# Nanobody designs against a Granulicella PIN domain nuclease

The target is a PIN domain nuclease from Granulicella, a component of a toxin-antitoxin system.

Target sequence: MKLLLDSNVLYWSVFDREKLTAKVRELLEADQNELFVSRASLWELSAKASRGGLAMPDSSIRFLLGRVEEIGITTLPIEMSYILKSETLPYHHSDPFDRLIVAQALEEGLTILTSDSDIPRYDAPVIWR

Starting nanobody, numbered sequentially along the chain: QVQLVESGGGLVQAGGSLRLSCAASGATFSSLHMTWFRQAPGKEREFVAAVLSGPGLTTYLPSVKGRFTISRDNAKNTVYLQMSSLKPEDTAVYYCGGIEENPFLEPENMKYWGQGTQVTVSS

Every structure and binding outcome here comes from computation rather than experiment.

## 1. p.Thr59Arg/p.Glu101Val

This pair was predicted to strongly destabilize the complex. Binder Thr59, in CDR2, had hydrogen-bonded to the backbone of target Gly52 and rested against Leu54 and Ala55 in the same loop. Binder Glu101, in CDR3, had made a backbone hydrogen bond to target Trp12. The variant could not be placed reliably, but a long arginine may fit poorly where a short hydroxyl side chain sat. The starting design remained the running best.

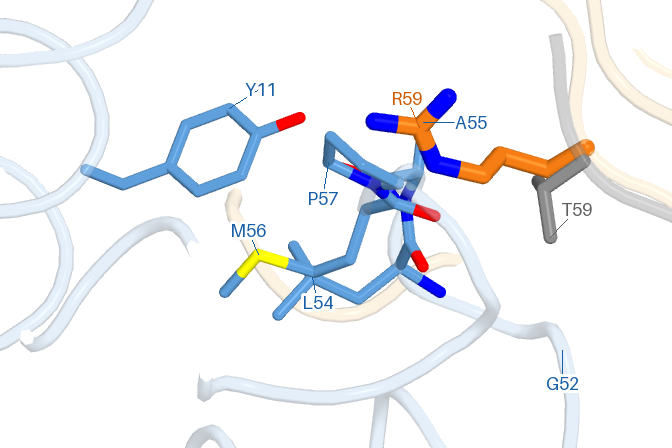
Binder p.Thr59Arg laid onto the earlier pose near target Gly52, Leu54 and Ala55, with the old side chain gray, the new one orange and target residues blue. Throughout, dashed lines are the polar contacts of just the one model drawn; the description keeps to bonds found in a majority of the models.

## 2. p.Ser53Asn/p.Leu57Pro

Predicted binding was sharply reduced, and both CDR2 edits were dropped. Binder Ser53 had hydrogen-bonded to target Lys19, while binder Leu57 had covered target Phe15 and Ala55. No dependable pose emerged. Proline shortens hydrophobic reach and restricts the backbone, either of which could have disturbed the loop.

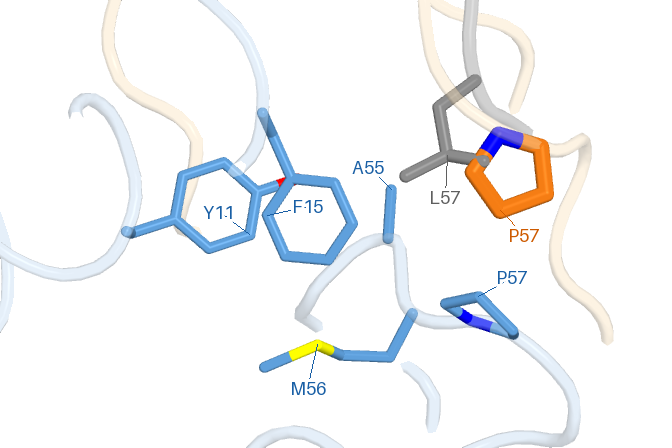
Binder p.Leu57Pro with target Tyr11, Phe15, Ala55 and Pro57.

## 3. p.Gly54Asn/p.Leu105Gln

The predicted effect was negative, and the start was retained. Binder Gly54 had only grazed target Asp16 and Lys19. Binder Leu105 had lain against target Gly53, with a hydrogen bond joining their backbones. Glutamine could keep that bond in principle but offers a less hydrophobic surface; the new arrangement was too uncertain to check.

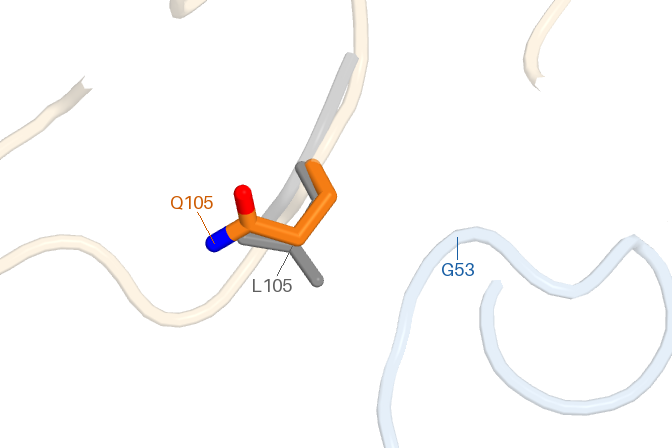
Binder p.Leu105Gln beside target Gly53.

## 4. p.Thr59Tyr/p.Glu101Ser/p.Phe104Tyr

These edits were computed to be highly unfavorable and were discarded. Binder Phe104, in CDR3, had occupied a pocket lined by target Ser7, Glu44, Leu45, Lys48 and Leu54. Tyrosine added a hydroxyl to that ring, while the other edits enlarged the binder's contact residue at 59 and shortened residue 101. Without a trustworthy pose, the loss could not be assigned.

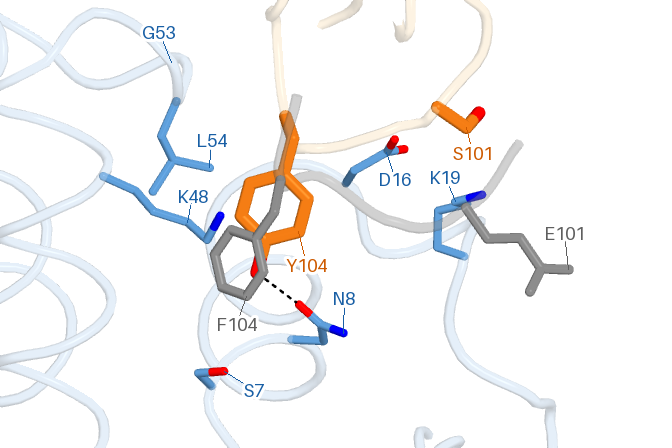
Binder p.Phe104Tyr and p.Glu101Ser with target Ser7, Asn8, Lys48 and Leu54.

## 5. p.Pro103Val/p.Phe104Thr

The pair had a large negative predicted effect and was not kept. Binder Pro103 had nestled among target Asn8, Tyr11, Trp12 and Leu54, next to the pocket holding binder Phe104. The model gave no clear placement, although small, polar threonine would be expected to leave much of that pocket empty.

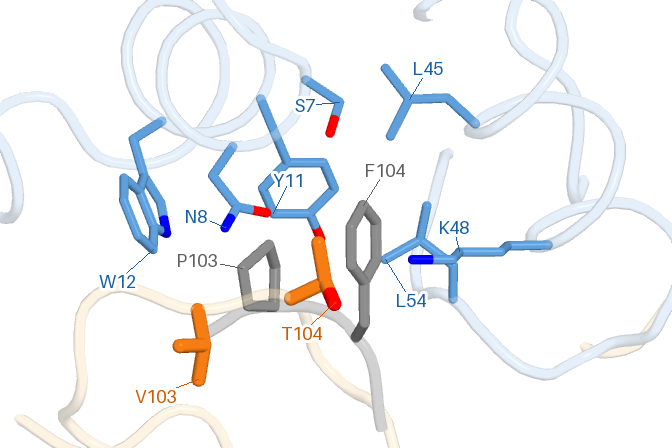
Binder p.Phe104Thr and p.Pro103Val with target Tyr11, Trp12, Leu45 and Leu54.

## 6. p.Leu52Thr/p.Glu101Asn

Predicted binding was reduced, leaving the running best as it was. Binder Leu52, in CDR2, had contacted target Tyr11, Trp12 and Ala55, and threonine offers less nonpolar surface. Asparagine removed the charge at binder 101, whose bond to target Trp12 had used the backbone. The pose was unresolved, so neither edit could be singled out.

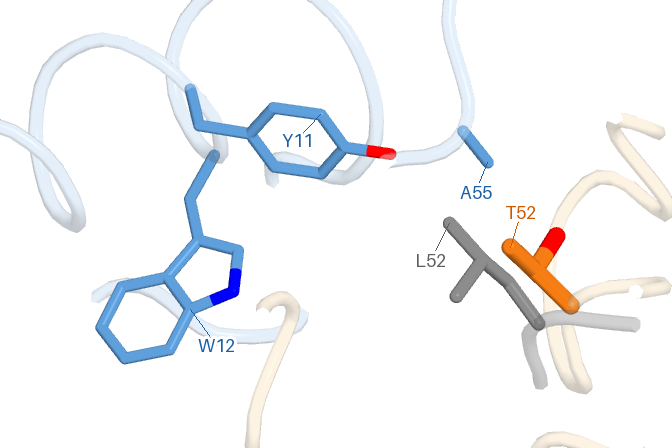
Binder p.Leu52Thr facing target Tyr11, Trp12 and Ala55.

## 7. p.Gly54Ser/p.Thr59Leu/p.Phe104Tyr

This combination was predicted to destabilize the complex severely and was set aside. Leucine lacks the hydroxyl with which binder Thr59 probably bonded to target Gly52. Serine reduced flexibility at binder 54, and tyrosine again brought a polar group to the pocket. These remained possible causes only, since no reliable complex was obtained.

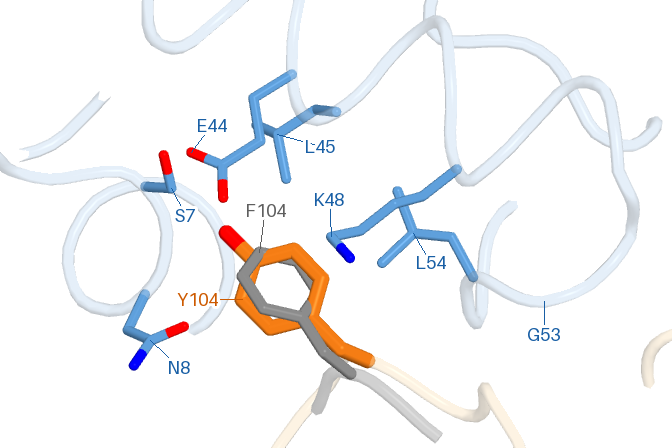
Binder p.Phe104Tyr among target Ser7, Glu44, Leu45, Lys48 and Leu54.

## 8. p.Ser53Thr/p.Phe104Ala

The computed result was strongly unfavorable, so the start still stood. Threonine preserved a hydroxyl at binder 53, near target Lys19, whereas alanine removed the whole ring from binder 104. An emptied pocket seemed the likelier cause, though the variant's position on the target was uncertain.

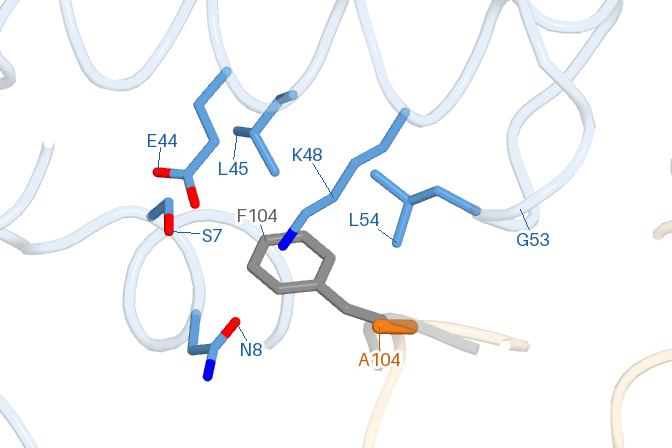
Binder p.Phe104Ala with target Ser7, Glu44, Leu45, Lys48 and Leu54.

## 9. p.His33Asp/p.Leu52Thr/p.Glu100Arg

Predicted binding was greatly improved, and this design became the running best. In CDR1, binder His33 had leaned on target Trp12; Asp33 instead formed a salt bridge with target Lys19, despite lying near the like-charged target Asp16. Binder Thr52 only brushed target Tyr11 and Ala55. Binder Arg100 lightly touched target Trp12 and Lys19, where Glu100 had made no lasting contact.

Binder Glu101 lost its backbone bond to target Trp12, and binder Pro103 lost contact with target Leu54. The salt bridge plausibly outweighed these losses, but it was not tested alone. Since p.Leu52Thr had also appeared in design 6, its value was unclear.

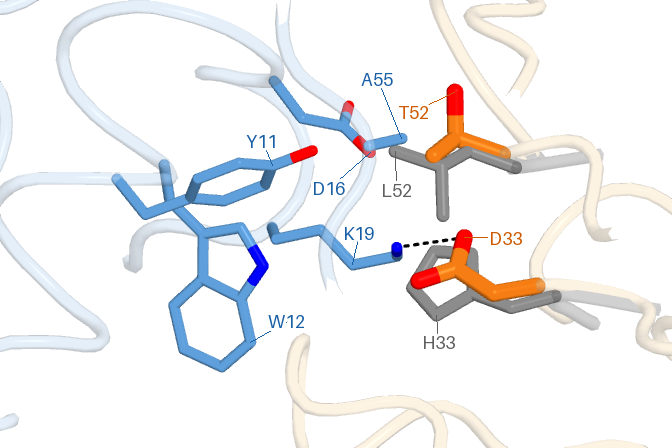
Binder p.Leu52Thr and p.His33Asp with target Tyr11, Trp12, Asp16 and Lys19.

## 10. p.Thr52Val/p.Ser53Arg

Against the new running best, the predicted effect was negative, and neither edit was kept. Binder Val52 was as peripheral as threonine. Binder Arg53 traded serine's hydrogen bond to target Lys19 for packing against it and salt bridges with target Asp16 and Glu18. Binder Leu57 reached target Pro57 and binder Arg100 gained a backbone bond to target Lys19, but binder Pro55 left target Asp16. Exposed salt bridges may not have repaid the cost of displacing water and rearranging the loop.

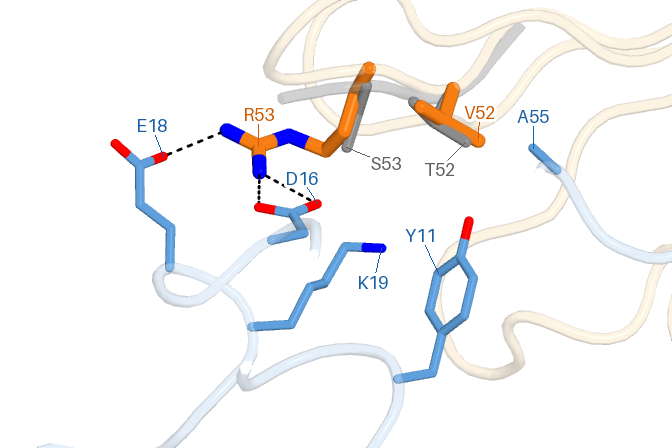
Binder p.Ser53Arg and p.Thr52Val with target Tyr11, Asp16, Glu18 and Lys19.

## 11. p.Ser31Arg/p.Asp33Arg/p.Asn102Leu

These edits were predicted to destabilize the complex markedly, so design 9 stayed. Binder Ser31 had been at the fringe of target Lys19, and binder Asn102 at the fringe of target Asn8 and Trp12. Reversing the charge at binder 33 removed the salt-bridge partner of target Lys19. Repulsion was a reasonable explanation, with no firm pose to confirm it.

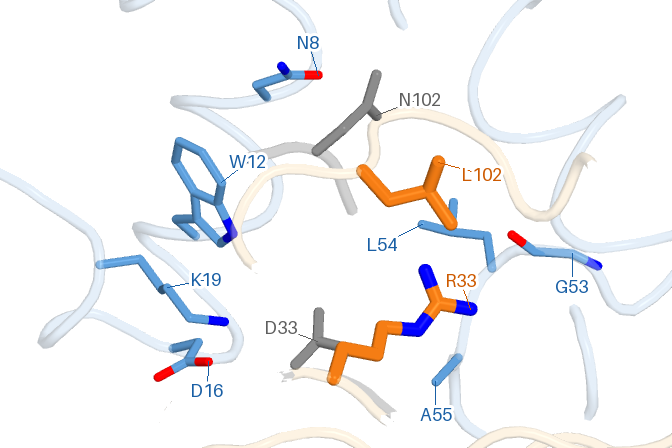
Binder p.Asn102Leu and p.Asp33Arg laid onto the earlier pose near target Asn8, Trp12, Asp16 and Lys19.

## 12. p.Leu57Trp/p.Phe104Tyr

The enlarged side chains were computed to be unfavorable and were not adopted. Binder Trp57 extended leucine's contact with target Phe15 to Ala55 and Pro57. Binder Tyr104 stayed in the pocket and hydrogen-bonded to target Ser7. Binder Pro103 regained target Leu54, while binder Thr59 lost it. The contacts did not readily explain the decline, though burying a hydroxyl can cost more than its new bond returns.

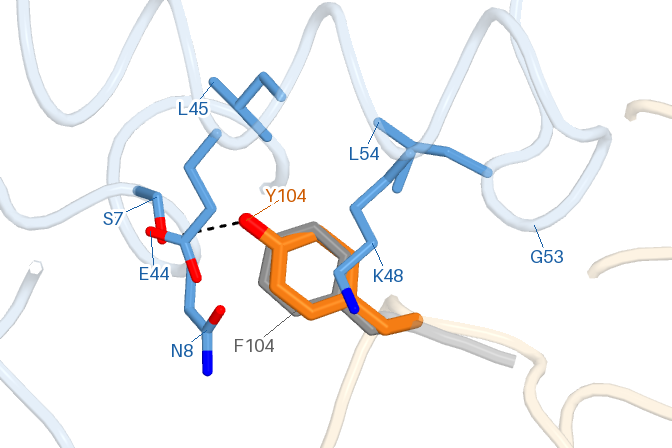
Binder p.Phe104Tyr with target Ser7, Glu44, Leu45, Lys48 and Leu54.

## 13. p.Pro103Ile/p.Leu105Phe

This CDR3 pair was predicted to stabilize the complex and became the running best. Binder Ile103 kept proline's contacts with target Asn8, Tyr11 and Trp12, reached Leu54, and added a backbone hydrogen bond to Asn8. Unlike proline, isoleucine has a backbone NH to donate. Binder Phe105 retained the backbone bond to target Gly53 and spread over Leu54 and Ala55, while binder Thr59 settled against target Gly52. Fuller coverage of this nonpolar surface probably helped, with credit going to the pair.

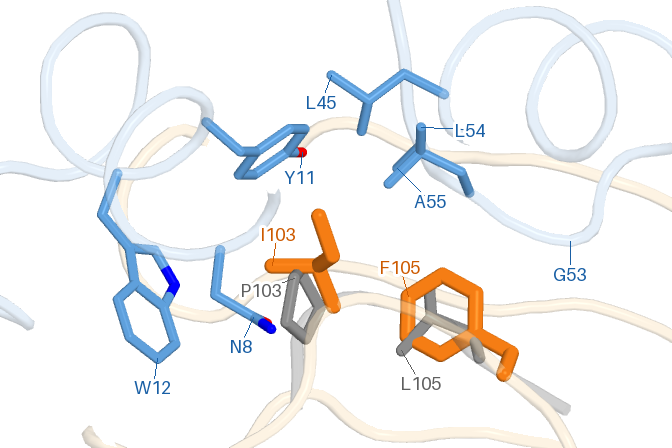
Binder p.Pro103Ile and p.Leu105Phe with target Asn8, Tyr11, Trp12, Gly53, Leu54 and Ala55.

## 14. p.Gly54Tyr/p.Glu101Ile

Predicted binding was reduced, and design 13 was retained. Binder Tyr54 pressed against target Asp16, which binder Pro55 no longer contacted and binder Asp33 no longer approached. Binder Ile101, like glutamate, only skimmed target Asn8, Trp12 and Ser115. Bulk at binder 54 may have displaced its neighbors, while the added hydrophobic surface at 101 found little to cover.

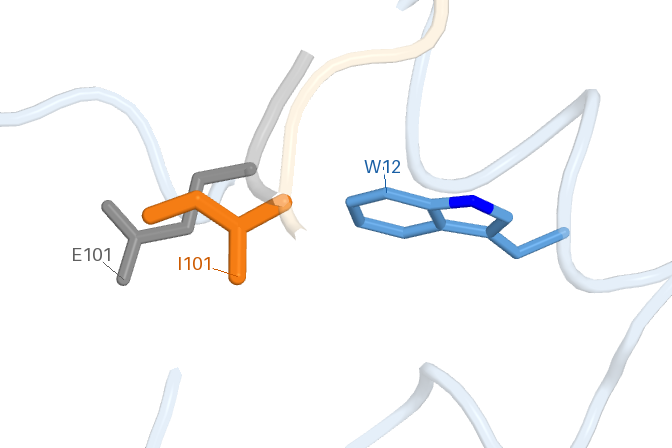
Binder p.Glu101Ile near target Trp12.

## 15. p.Leu57Ile/p.Ile99Ala

The predicted effect was negative, and both edits were dropped. In the running best, binder Leu57 touched target Phe15, Ala55 and Pro57; isoleucine, which branches closer to the backbone, missed Pro57. Binder 99 had no persistent target contact as either residue, so any effect there was probably indirect, perhaps through support of CDR3.

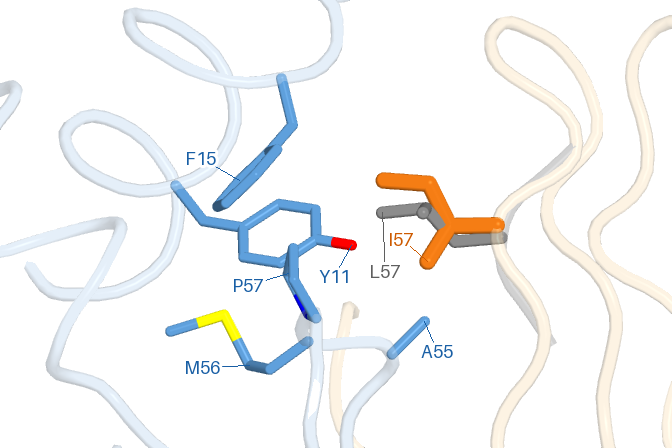
Binder p.Leu57Ile with target Phe15, Ala55 and Pro57.

## 16. p.Ser53Ile/p.Phe104Leu

This pair was computed to be very unfavorable and was discarded. Binder Ile53 lost the hydrogen bond to target Lys19, making only glancing contact with it and Asp16. Binder Leu104 still met target Lys48 and Leu54 but no longer reached Ser7, Glu44 or Leu45. Both losses could have contributed, and the second suggested that the pocket needs a ring's size as well as hydrophobicity.

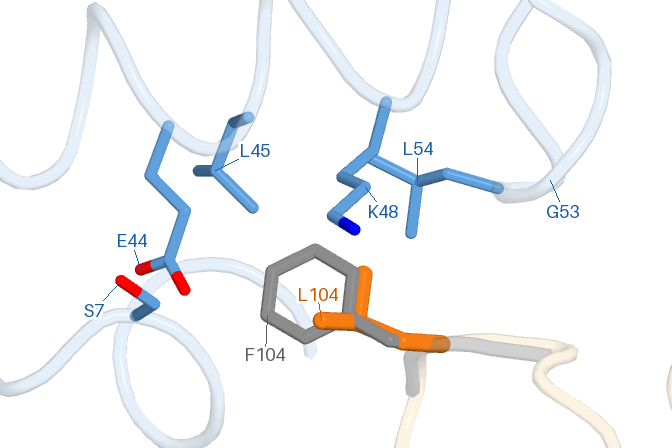
Binder p.Phe104Leu with target Ser7, Glu44, Leu45, Lys48 and Leu54.

## 17. p.Ser31Arg/p.Arg100Asp

Predicted binding was improved, making this the running best. Binder Arg31 lay against target Lys19, which serine had only grazed, presumably using the hydrocarbon part of its side chain. Binder Asp100 stayed in faint contact with target Trp12 and Lys19. Removing a positive charge near that lysine may have helped, although no new salt bridge appeared. Arg31 had also been in design 11, so it was evidently tolerable in a different context.

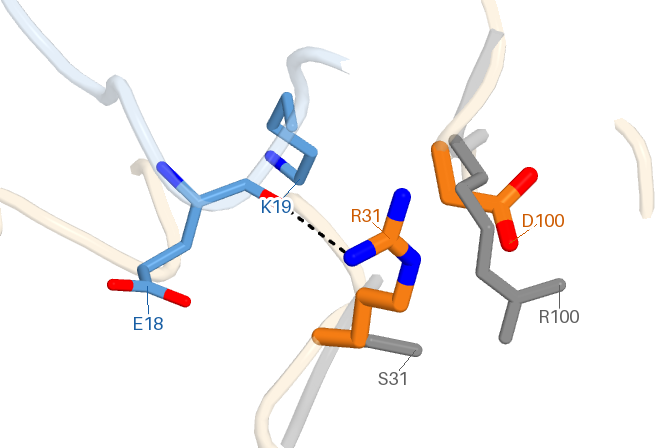
Binder p.Arg100Asp and p.Ser31Arg near target Glu18 and Lys19.

## 18. p.Gly54Leu/p.Phe105Leu

The edits were predicted to destabilize the complex and were not carried forward. Binder Leu54 contacted target Asp16 and binder Ser53 gained a hydrogen bond to it, but binder Pro55 lost its contact there, as in design 14. Binder Leu105 kept the backbone bond to target Gly53 but no longer covered Ala55. Binder Thr59 also lost its bond and packing with target Gly52. The binder's hold on that target loop appeared to loosen.

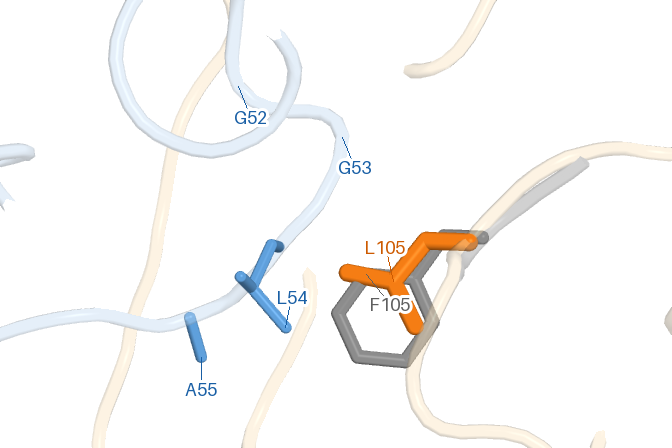
Binder p.Phe105Leu along target Gly52, Gly53, Leu54 and Ala55.

## The best design and what the target favors

Design 17 was the best overall, with a confidently modelled interface and predicted binding greatly improved over the start. It carried p.Ser31Arg/p.His33Asp/p.Leu52Thr/p.Glu100Asp/p.Pro103Ile/p.Leu105Phe.

Final sequence: QVQLVESGGGLVQAGGSLRLSCAASGATFSRLDMTWFRQAPGKEREFVAAVTSGPGLTTYLPSVKGRFTISRDNAKNTVYLQMSSLKPEDTAVYYCGGIDENIFFEPENMKYWGQGTQVTVSS

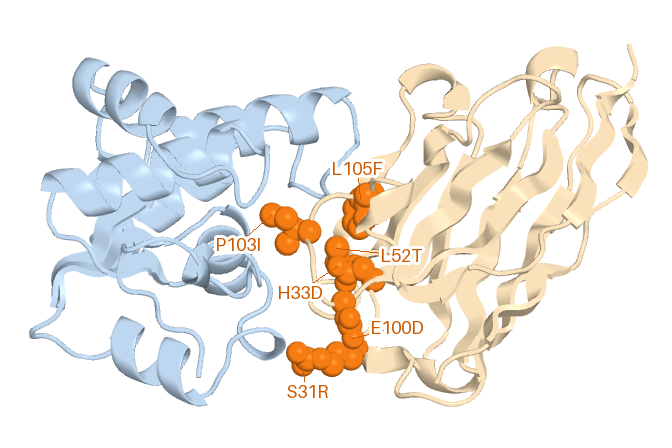
The whole final complex, with the target pale blue, the binder pale orange and side chains that differ from the start as orange spheres.

Every design combined edits, so preferences at single positions are inferences. The predictions favored a hydrophobic CDR3 core: binder Ile103 against target Asn8, Tyr11 and Trp12, binder Phe104 in the pocket by target Leu45 and Lys48, and binder Phe105 across target Gly53 to Ala55. Backbone bonds to target Asn8 and Gly53 accompanied this packing, as did a salt bridge from binder Glu106 to target Lys48.

Around target Lys19, they favored an acid at binder 33 and a small hydroxyl side chain at 53, with Arg31 and Asp100 together nearby. They also favored keeping binder Leu57 on target Phe15 and binder Thr59 bonded to target Gly52, with binder Phe47 and Pro55 retaining their packing on target Gly52 and Asp16, respectively.

The changes to avoid, on these predictions, were shrinking or hydroxylating binder Phe104, giving binder Gly54 a side chain, replacing Ser53, Leu57 or Thr59, and putting a positive charge at binder 33. Added contacts alone were a poor guide, since several designs gained them while displacing existing ones and had reduced predicted binding.